Interviewer: The target is a DUF5329 domain-containing protein from Gammaproteobacteria: MKRLIALFSLLVSVSVLADTQDEVDHLIEFVNNTQCQYERNGNIHNGVEATEHIMKKADYYADDIKTAEDFIAYSATKSLMSRKHYKVHCEGQPTIKSSEWLLTELSRYREQAH

The starting design is a 76-residue minibinder: QNSDSPPSSRRAAFREAQRRYREILRRVRAAGSVSRKIQRLLRELRQSLEAGDQSPEALNLMFSLAVALFGLLRRQ

This is the structural model for those sequences.
């Protein structure tokens, strides 16, 4: 009984501290597994290449990223140099901004957390 | 005159990245001591500039590094 209570308390504490990290990890996996084309500065990249670039920018801004929305804004929204928004081309769908694509997936993921 | 306009060429953008790197170095020297993260990102920016890659991908990362470094130095 005492050991079960201690394990339960530890597991609950870990879960509460992980919410933003869980959402960010989901978005990273979502990008990594995409079959859509990711466009930066007019050049096309696959999901693995997009993920590598996004993770580099997330590392640079790690101290500024407090929410999944921050992760999207700092890491996956636009080029600072060209000011061009990143875009996503999914077969059979209109081209959309990377920020819109990821915010939509974040909303879908949050609804499933019920 | 129009200092807020994006650079019109890759070479001009690279020179701007070099100018920002020199300003960051001045701020690092003025701070005296900087975090391990600032040291790592500064080293990465230096290495990127030394490689001389002026592709849009490389330039975007150089500017992202510079922005991150200015933010970290301001908060330190």
């Amino acid at each position: 009984m005492k050991r079960l209570i201690a394990l339960f308390s530890l597991l609950v504490s870990v879960s509460v501290l992980a919410d933003t990290q869980d959402e960010v990890d989901h978005l990273i996996e979502f990008v990594n597994n995409t079959q859509c084309q990711y466009e930066r500065n007019g050049n096309i990249h696959n999901g693995v290449e997009a993920t590598e670039h996004i993770m580099k920018k997330a590392d640079y801004y790690a101290d500024d990223i407090k929410t999944a929305e921050d992760f999207i804004a700092y890491s996956a929204t636009k080029s600072l140099m060209s000011r061009k928004h990143y875009k996503v081309h999914c077969e059979g769908q209109p081209t959309i901004k990377s920020s819109e694509w990821l915010l939509t997936e974040l909303s879908r993921y949050r609804e499933q957390a019920h | 005159q129009n200092s807020d306009s994006p650079p019109s060429s890759r070479r001009a953008a690279f020179r701007e990245a070099q100018r920002r790197y020199r300003e960051i170095l001045r701020r690092v020297r003025a701070a005296g001591s900087v975090s391990r993260k600032i040291q790592r990102l500064l080293r990465e920016l230096r290495q990127s500039l030394e490689a001389g890659d002026q592709s849009p991908e490389a330039l975007n990362l150089m500017f992202s590094l510079a922005v991150a470094l200015f933010g970290l130095l301001r908060r330190q």

Where do they meet?

Designer: The binder's third helix lies across target Tyr60 and Tyr61 and a loop bearing Leu80 and Met81. Nearby is a polar patch formed by target His53, Lys57, Ser79 and Tyr86. The binder's second helix also reaches target Asp59 and Tyr60. These structures and all the binding effects, however plausible, are computed rather than measured. Each variant is compared with the incumbent, the best design so far.

Interviewer: If we swap Ser5Val into the binder, does it hold on any differently?

Designer: Yes, it is predicted to lose much of its hold. Binder Ser5 sits in a loop with no steady target contact, and the valine variant has no reliable placement, so the contacts don't explain the loss.

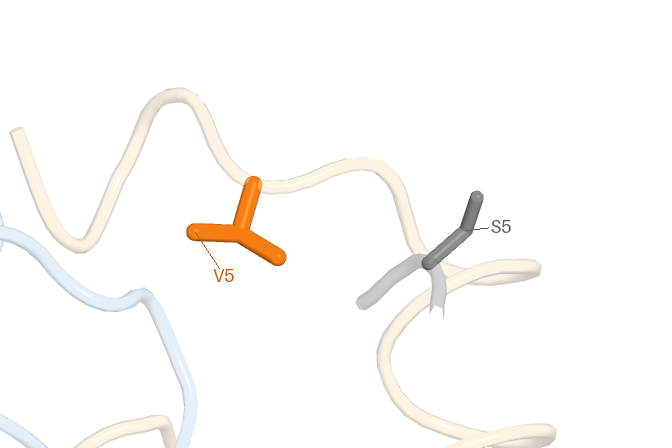
Ser5Val on the incumbent's pose, with the old side chain gray and the new one orange; target residues, blue in close-ups, are too distant to appear. Throughout, dashed lines are the polar contacts of just the one model drawn; a bond that most other predictions lack is treated as absent in the text.

Interviewer: What is the impact of Leu65Pro on binding strength?

Designer: Predicted strength falls sharply. Binder Leu65, in the third helix, rests against target Tyr60, and with proline no convincing complex forms. Proline probably both removes that packing and disturbs the helix.

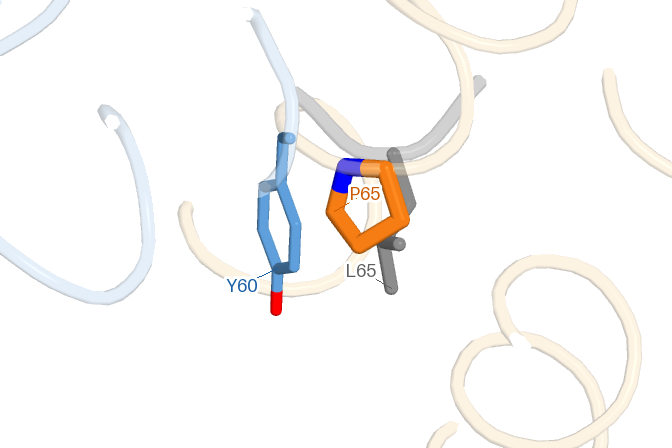
Leu65Pro on the incumbent's pose, beside target Tyr60.

Interviewer: Should Phe63Val/Ser64Tyr go into affinity maturation?

Designer: No, it is expected to undermine binding badly. In the third helix, Phe63 touches target Met81, while Ser64 fits against target Tyr60 and Tyr61. The variant's placement is uncertain. Valine may leave a gap, or tyrosine may crowd the rings, but the effects can't be separated.

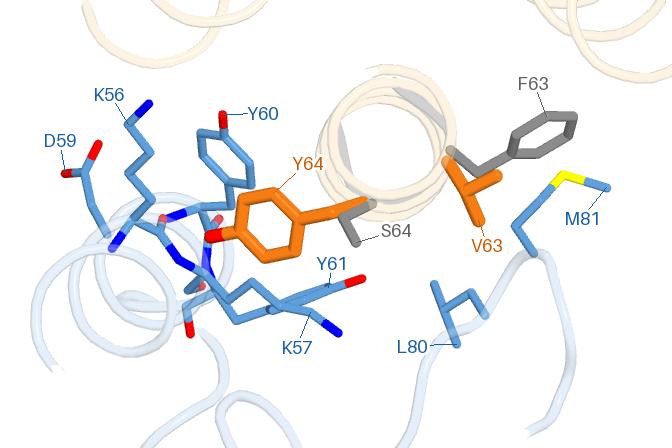
Phe63Val/Ser64Tyr on the incumbent's pose, with target Tyr60, Tyr61, Leu80 and Met81.

Interviewer: Does Lys37Arg/Phe63Asn change the binder's hold?

Designer: Yes, the modelled hold is far weaker, with no dependable pose. Lys37, in the second helix, originally hydrogen-bonds to the backbone of target Asp59. Replacing the binder's ring beside target Met81 with a polar amide looks costly, though either swap could be responsible.

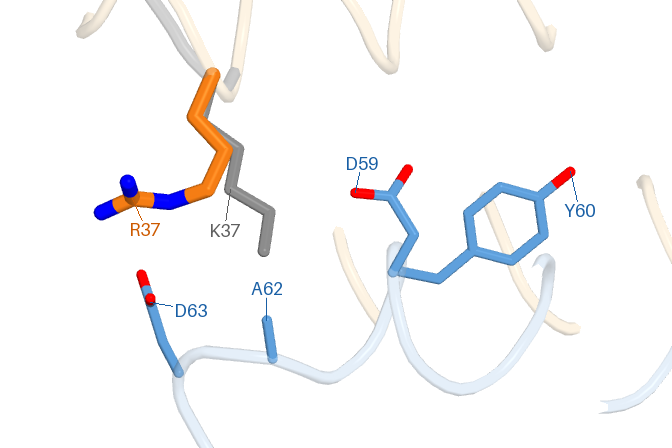
Lys37Arg on the incumbent's pose, with target Asp59, Tyr60, Ala62 and Asp63.

Interviewer: How does Asp4Gln affect binding strength?

Designer: Computed strength decreases. Asp4, in the binder's opening loop, has no stable partner on the target, and the glutamine variant can't be placed with confidence. The cause is unclear.

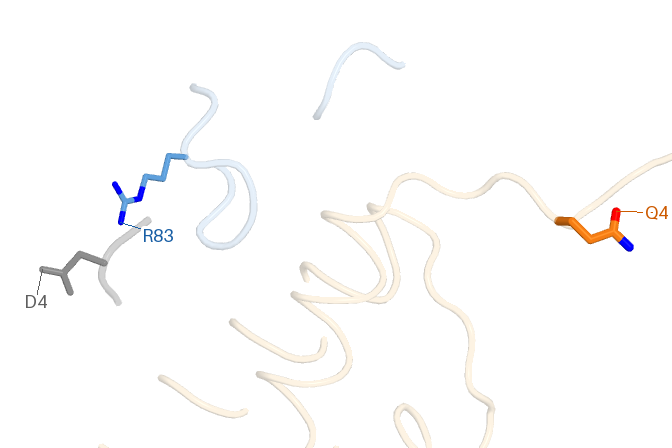
Asp4Gln on the incumbent's pose, near target Arg83.

Interviewer: Is Leu41Phe one to take forward?

Designer: It's optional, as predicted binding is about the same. In the second helix, leucine lies against target Tyr60, and phenylalanine reaches Asp59 as well. Binder Lys37 and Arg75 gain salt bridges to target Asp63, but Lys37 loses its hydrogen bond, and binder Ala68 and Leu72 lose packing. The changes may cancel out. The starting design stays the incumbent.

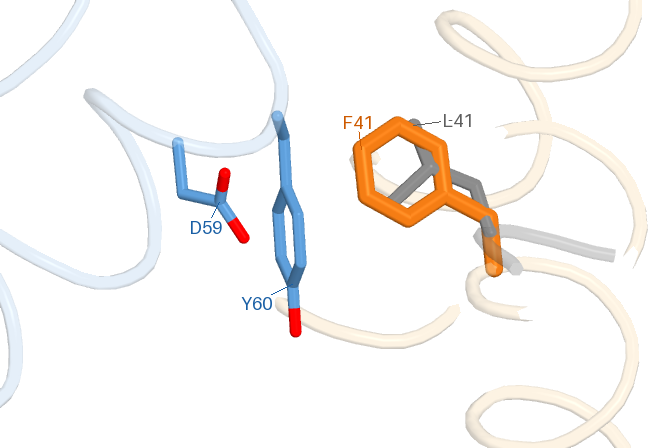
Leu41Phe beside target Asp59 and Tyr60.

Interviewer: With Asp4Asn, does the binder hold on differently?

Designer: Yes, far more weakly in the prediction, and without a settled pose. Both amides tried at this loop position remove a negative charge, so charge may matter, although no steady contact of binder Asp4 accounts for it.

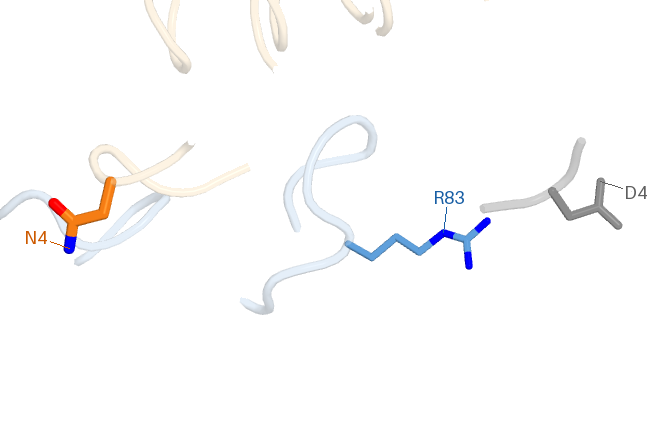
Asp4Asn on the incumbent's pose, near target Arg83.

Interviewer: What does Ser5Val/Glu57Asp do to binding strength?

Designer: Predicted strength rises greatly, making this the incumbent. Binder Val5 now packs against target Met81, and Asp57, in the third helix, keeps glutamate's salt bridge to target Arg40. Binder Phe63 gains contact with target Leu80, and the backbone of binder Asp4 bonds to target Lys84, while binder Asn60 loses its hydrogen bond to target Ser79.

Ser5Val alone fares badly, so the shorter acid may seat the binder in a way that lets valine contribute. Without Glu57Asp alone, valine's share is unknown. Both swaps carry forward.

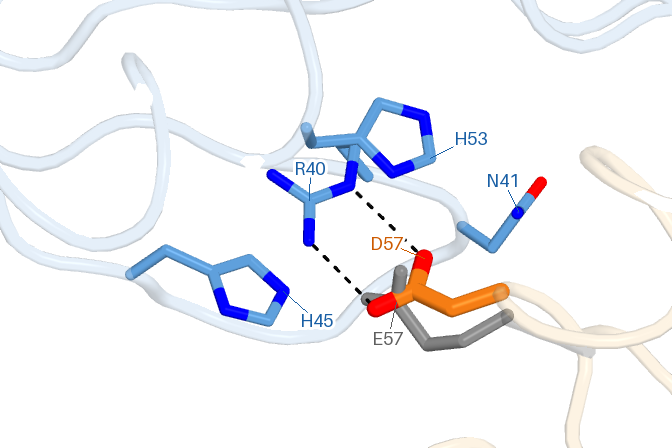
Glu57Asp with target Arg40, Asn41, His45 and His53.

Interviewer: Does Ala68Gln belong in affinity maturation?

Designer: No, it is predicted to weaken binding severely. Ala68, in the third helix, tucks against target Tyr60 and Tyr61. Glutamine yields no trustworthy pose, perhaps because there is little room beyond a methyl group.

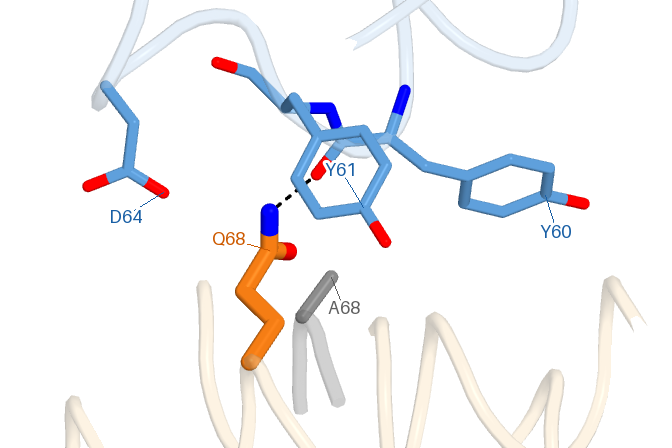
Ala68Gln with target Tyr60, Tyr61 and Asp64.

Interviewer: If we swap in Asn60Arg/Leu65Ala, does the hold change?

Designer: Yes, the computed hold is much weaker. In the third helix, Asn60 hydrogen-bonds to target His53, Tyr86 and the Leu80 backbone, while binder Leu65 covers target Tyr60. The variant has no clear placement. Arginine may be too long, or alanine too small, and neither can be singled out.

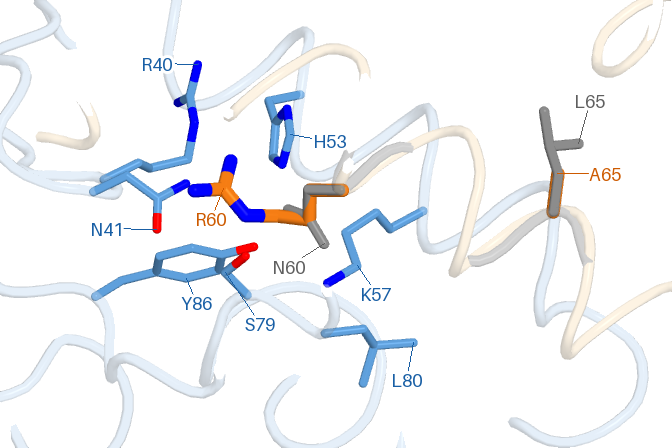
Asn60Arg/Leu65Ala on the incumbent's pose, with target His53, Lys57, Ser79, Leu80 and Tyr86.

Interviewer: What is the impact of Asn60Met?

Designer: Predicted binding strength drops steeply, again without a reliable pose. Methionine can't reproduce asparagine's hydrogen bonds, which suggests that this part of the target needs a polar partner.

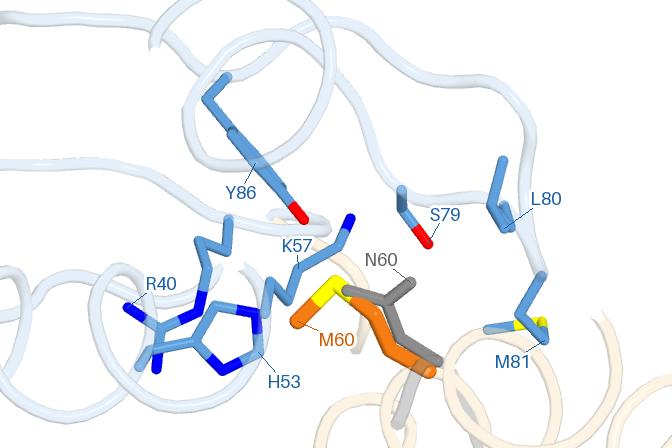
Asn60Met on the incumbent's pose, with target His53, Lys57, Ser79, Leu80 and Tyr86.

Interviewer: Should Val67Glu go forward?

Designer: It's optional, since modelled binding hardly moves. Val67, in the third helix, touches target Leu80. Glutamate keeps that contact, and also packs against target Tyr61 and hydrogen-bonds to it, while binder Asp4 loses its bond to target Lys84. Glutamate's carbon stem may stand in for valine. The incumbent keeps Val67.

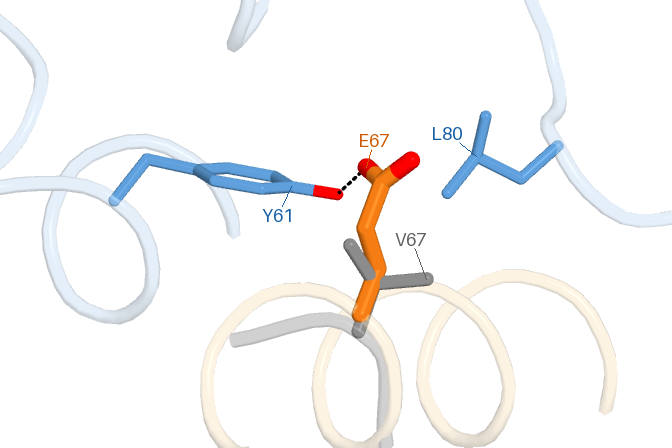
Val67Glu beside target Tyr61 and Leu80.

Interviewer: Does Leu65Phe alter the binder's grip?

Designer: Yes, it is expected to loosen greatly. Leucine's contact with target Tyr60 gives way to an uncertain pose. Phenylalanine is hydrophobic too, so the position probably depends on leucine's size and shape.

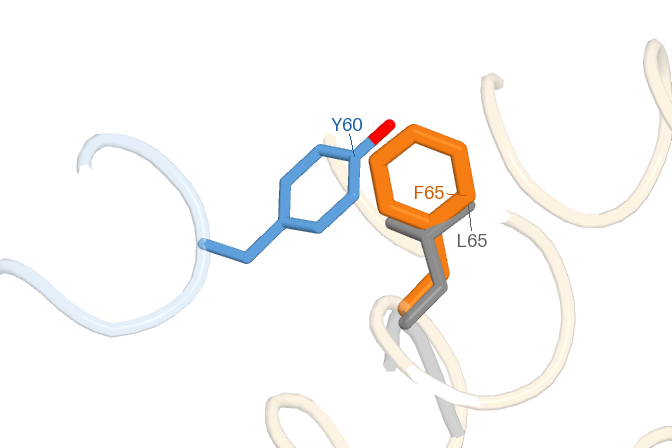
Leu65Phe on the incumbent's pose, beside target Tyr60.

Interviewer: How does binding strength respond to Leu61Ala?

Designer: It decreases in the prediction. Leu61, in the third helix, spans target His53, Lys56, Lys57 and Tyr60, whereas alanine only grazes Tyr60. Hydrogen bonds shift around binder Asp4 and Asn60, but apparently don't make up for the lost packing.

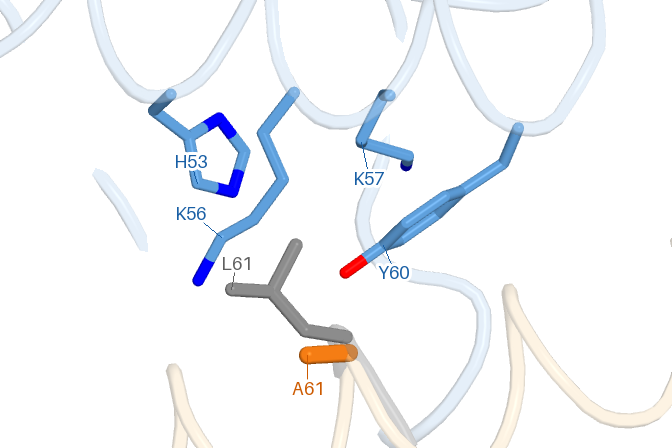
Leu61Ala with target His53, Lys56, Lys57 and Tyr60.

Interviewer: Should Ala68Ile go into affinity maturation?

Designer: No, computed binding suffers heavily. Alanine fits against target Tyr60 and Tyr61, while isoleucine leaves the binder without a credible placement. Polar and nonpolar replacements both fare badly here, which points to size.

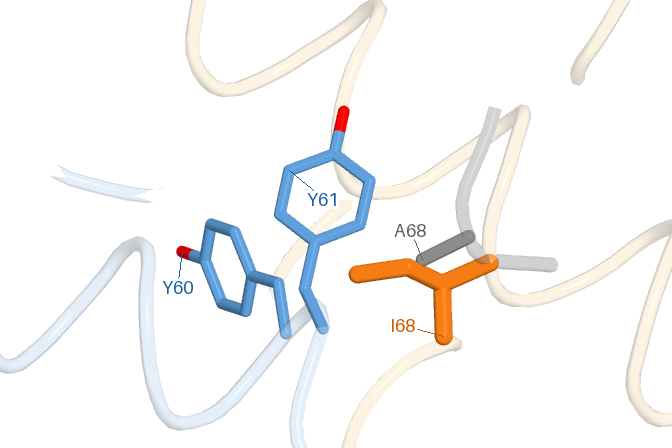
Ala68Ile on the incumbent's pose, beside target Tyr60 and Tyr61.

Interviewer: With Ser9Glu, is the hold any different?

Designer: Yes, it is predicted to hold on better, and becomes the incumbent. Ser9, in the first helix, has no steady contact, and glutamate only brushes target Ser82. Binder Asn60 regains its hydrogen bond to target Ser79, while binder Asp4 loses its bond to target Lys84. These small shifts don't clearly explain the gain.

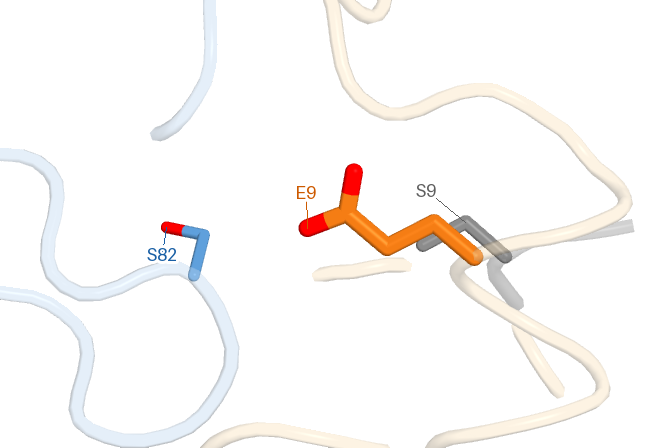
Ser9Glu near target Ser82.

Interviewer: What effect does Asn2Met have on binding strength?

Designer: Predicted strength is essentially unaffected. Asn2, in the binder's opening loop, skims target Asn41, Gly42 and Asn43, and methionine skims just the latter two. Binder Ser3 gains a hydrogen bond to the backbone of target Asn41, with no evident benefit. The incumbent stands.

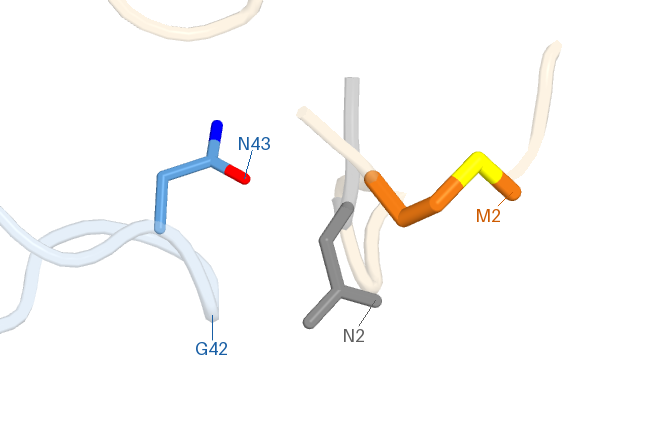
Asn2Met near target Gly42 and Asn43.

Interviewer: Is Asn60Gln/Phe63Ile one to take forward?

Designer: No, it is expected to undermine binding. Glutamine keeps the hydrogen bonds to target Ser79, Tyr86 and the Leu80 backbone, but now merely packs against His53. Isoleucine still touches target Leu80 and Met81, and the backbone of binder Ser64 gains a bond to target Tyr61. The longer amide or the missing ring may fit less well, but the pair leaves that open.

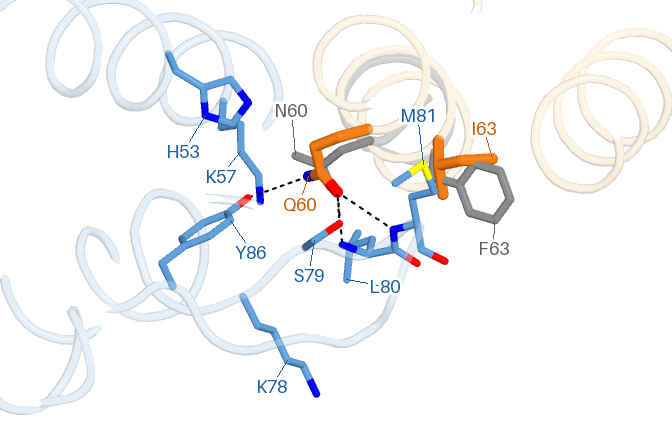
Asn60Gln/Phe63Ile with target His53, Ser79, Leu80, Met81 and Tyr86.

Interviewer: If we swap in Asn60Asp, does the binder hold on differently?

Designer: Yes, the modelled hold improves, and this becomes the incumbent. Aspartate gives up the hydrogen bonds to target His53 and Ser79, but still packs against Ser79, bonds to Tyr86 and the Leu80 backbone, and adds a salt bridge to target Lys57. It probably helps by supplying a complementary charge at nearly the same size.

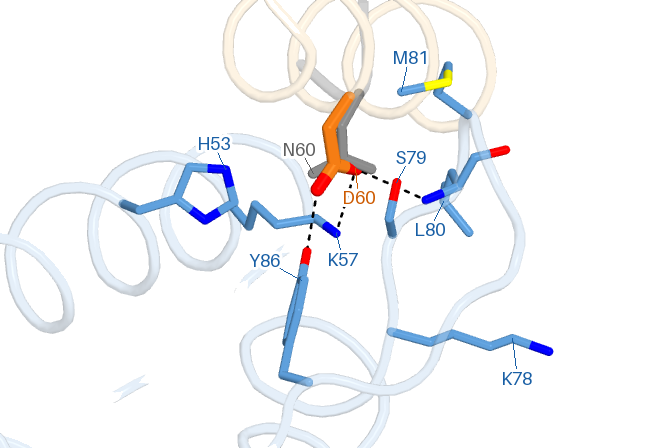
Asn60Asp with target His53, Lys57, Ser79, Leu80 and Tyr86.

Interviewer: Which design is best overall?

Designer: Ser5Val/Ser9Glu/Glu57Asp/Asn60Asp, predicted to bind far better than the start: QNSDVPPSERRAAFREAQRRYREILRRVRAAGSVSRKIQRLLRELRQSLEAGDQSPDALDLMFSLAVALFGLLRRQ

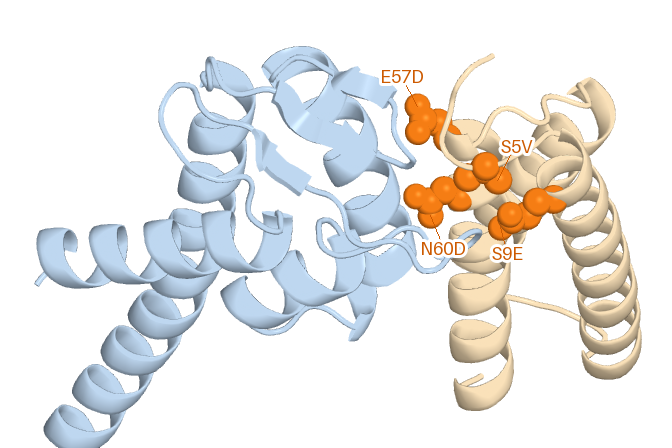
The whole final complex, with the target pale blue, the binder pale orange and side chains that differ from the start as orange spheres.

Interviewer: So what does this target want from a binder?

Designer: The predictions favor a helix fitted closely to target Tyr60 and Tyr61. On the binder, that means leucines at 61 and 65, a small alanine at 68 and probably a small residue at 64. Binder Phe63 covers target Leu80 and Met81, although it is only ever replaced alongside another swap.

They also favor short acids facing the target's basic residues: binder Asp60 at target Lys57, and binder Asp57 at target Arg40. Binder Val5 is supported only together with Asp57. Glu9 and the original Asp4 are favored too, for less clear reasons, while binder positions 2, 41 and 67 tolerate the swaps tried.

In the binder, the predictions argue against added bulk at 68, proline or phenylalanine at 65, trimming Leu61 to alanine, neutralizing Asp4, and long side chains at 60.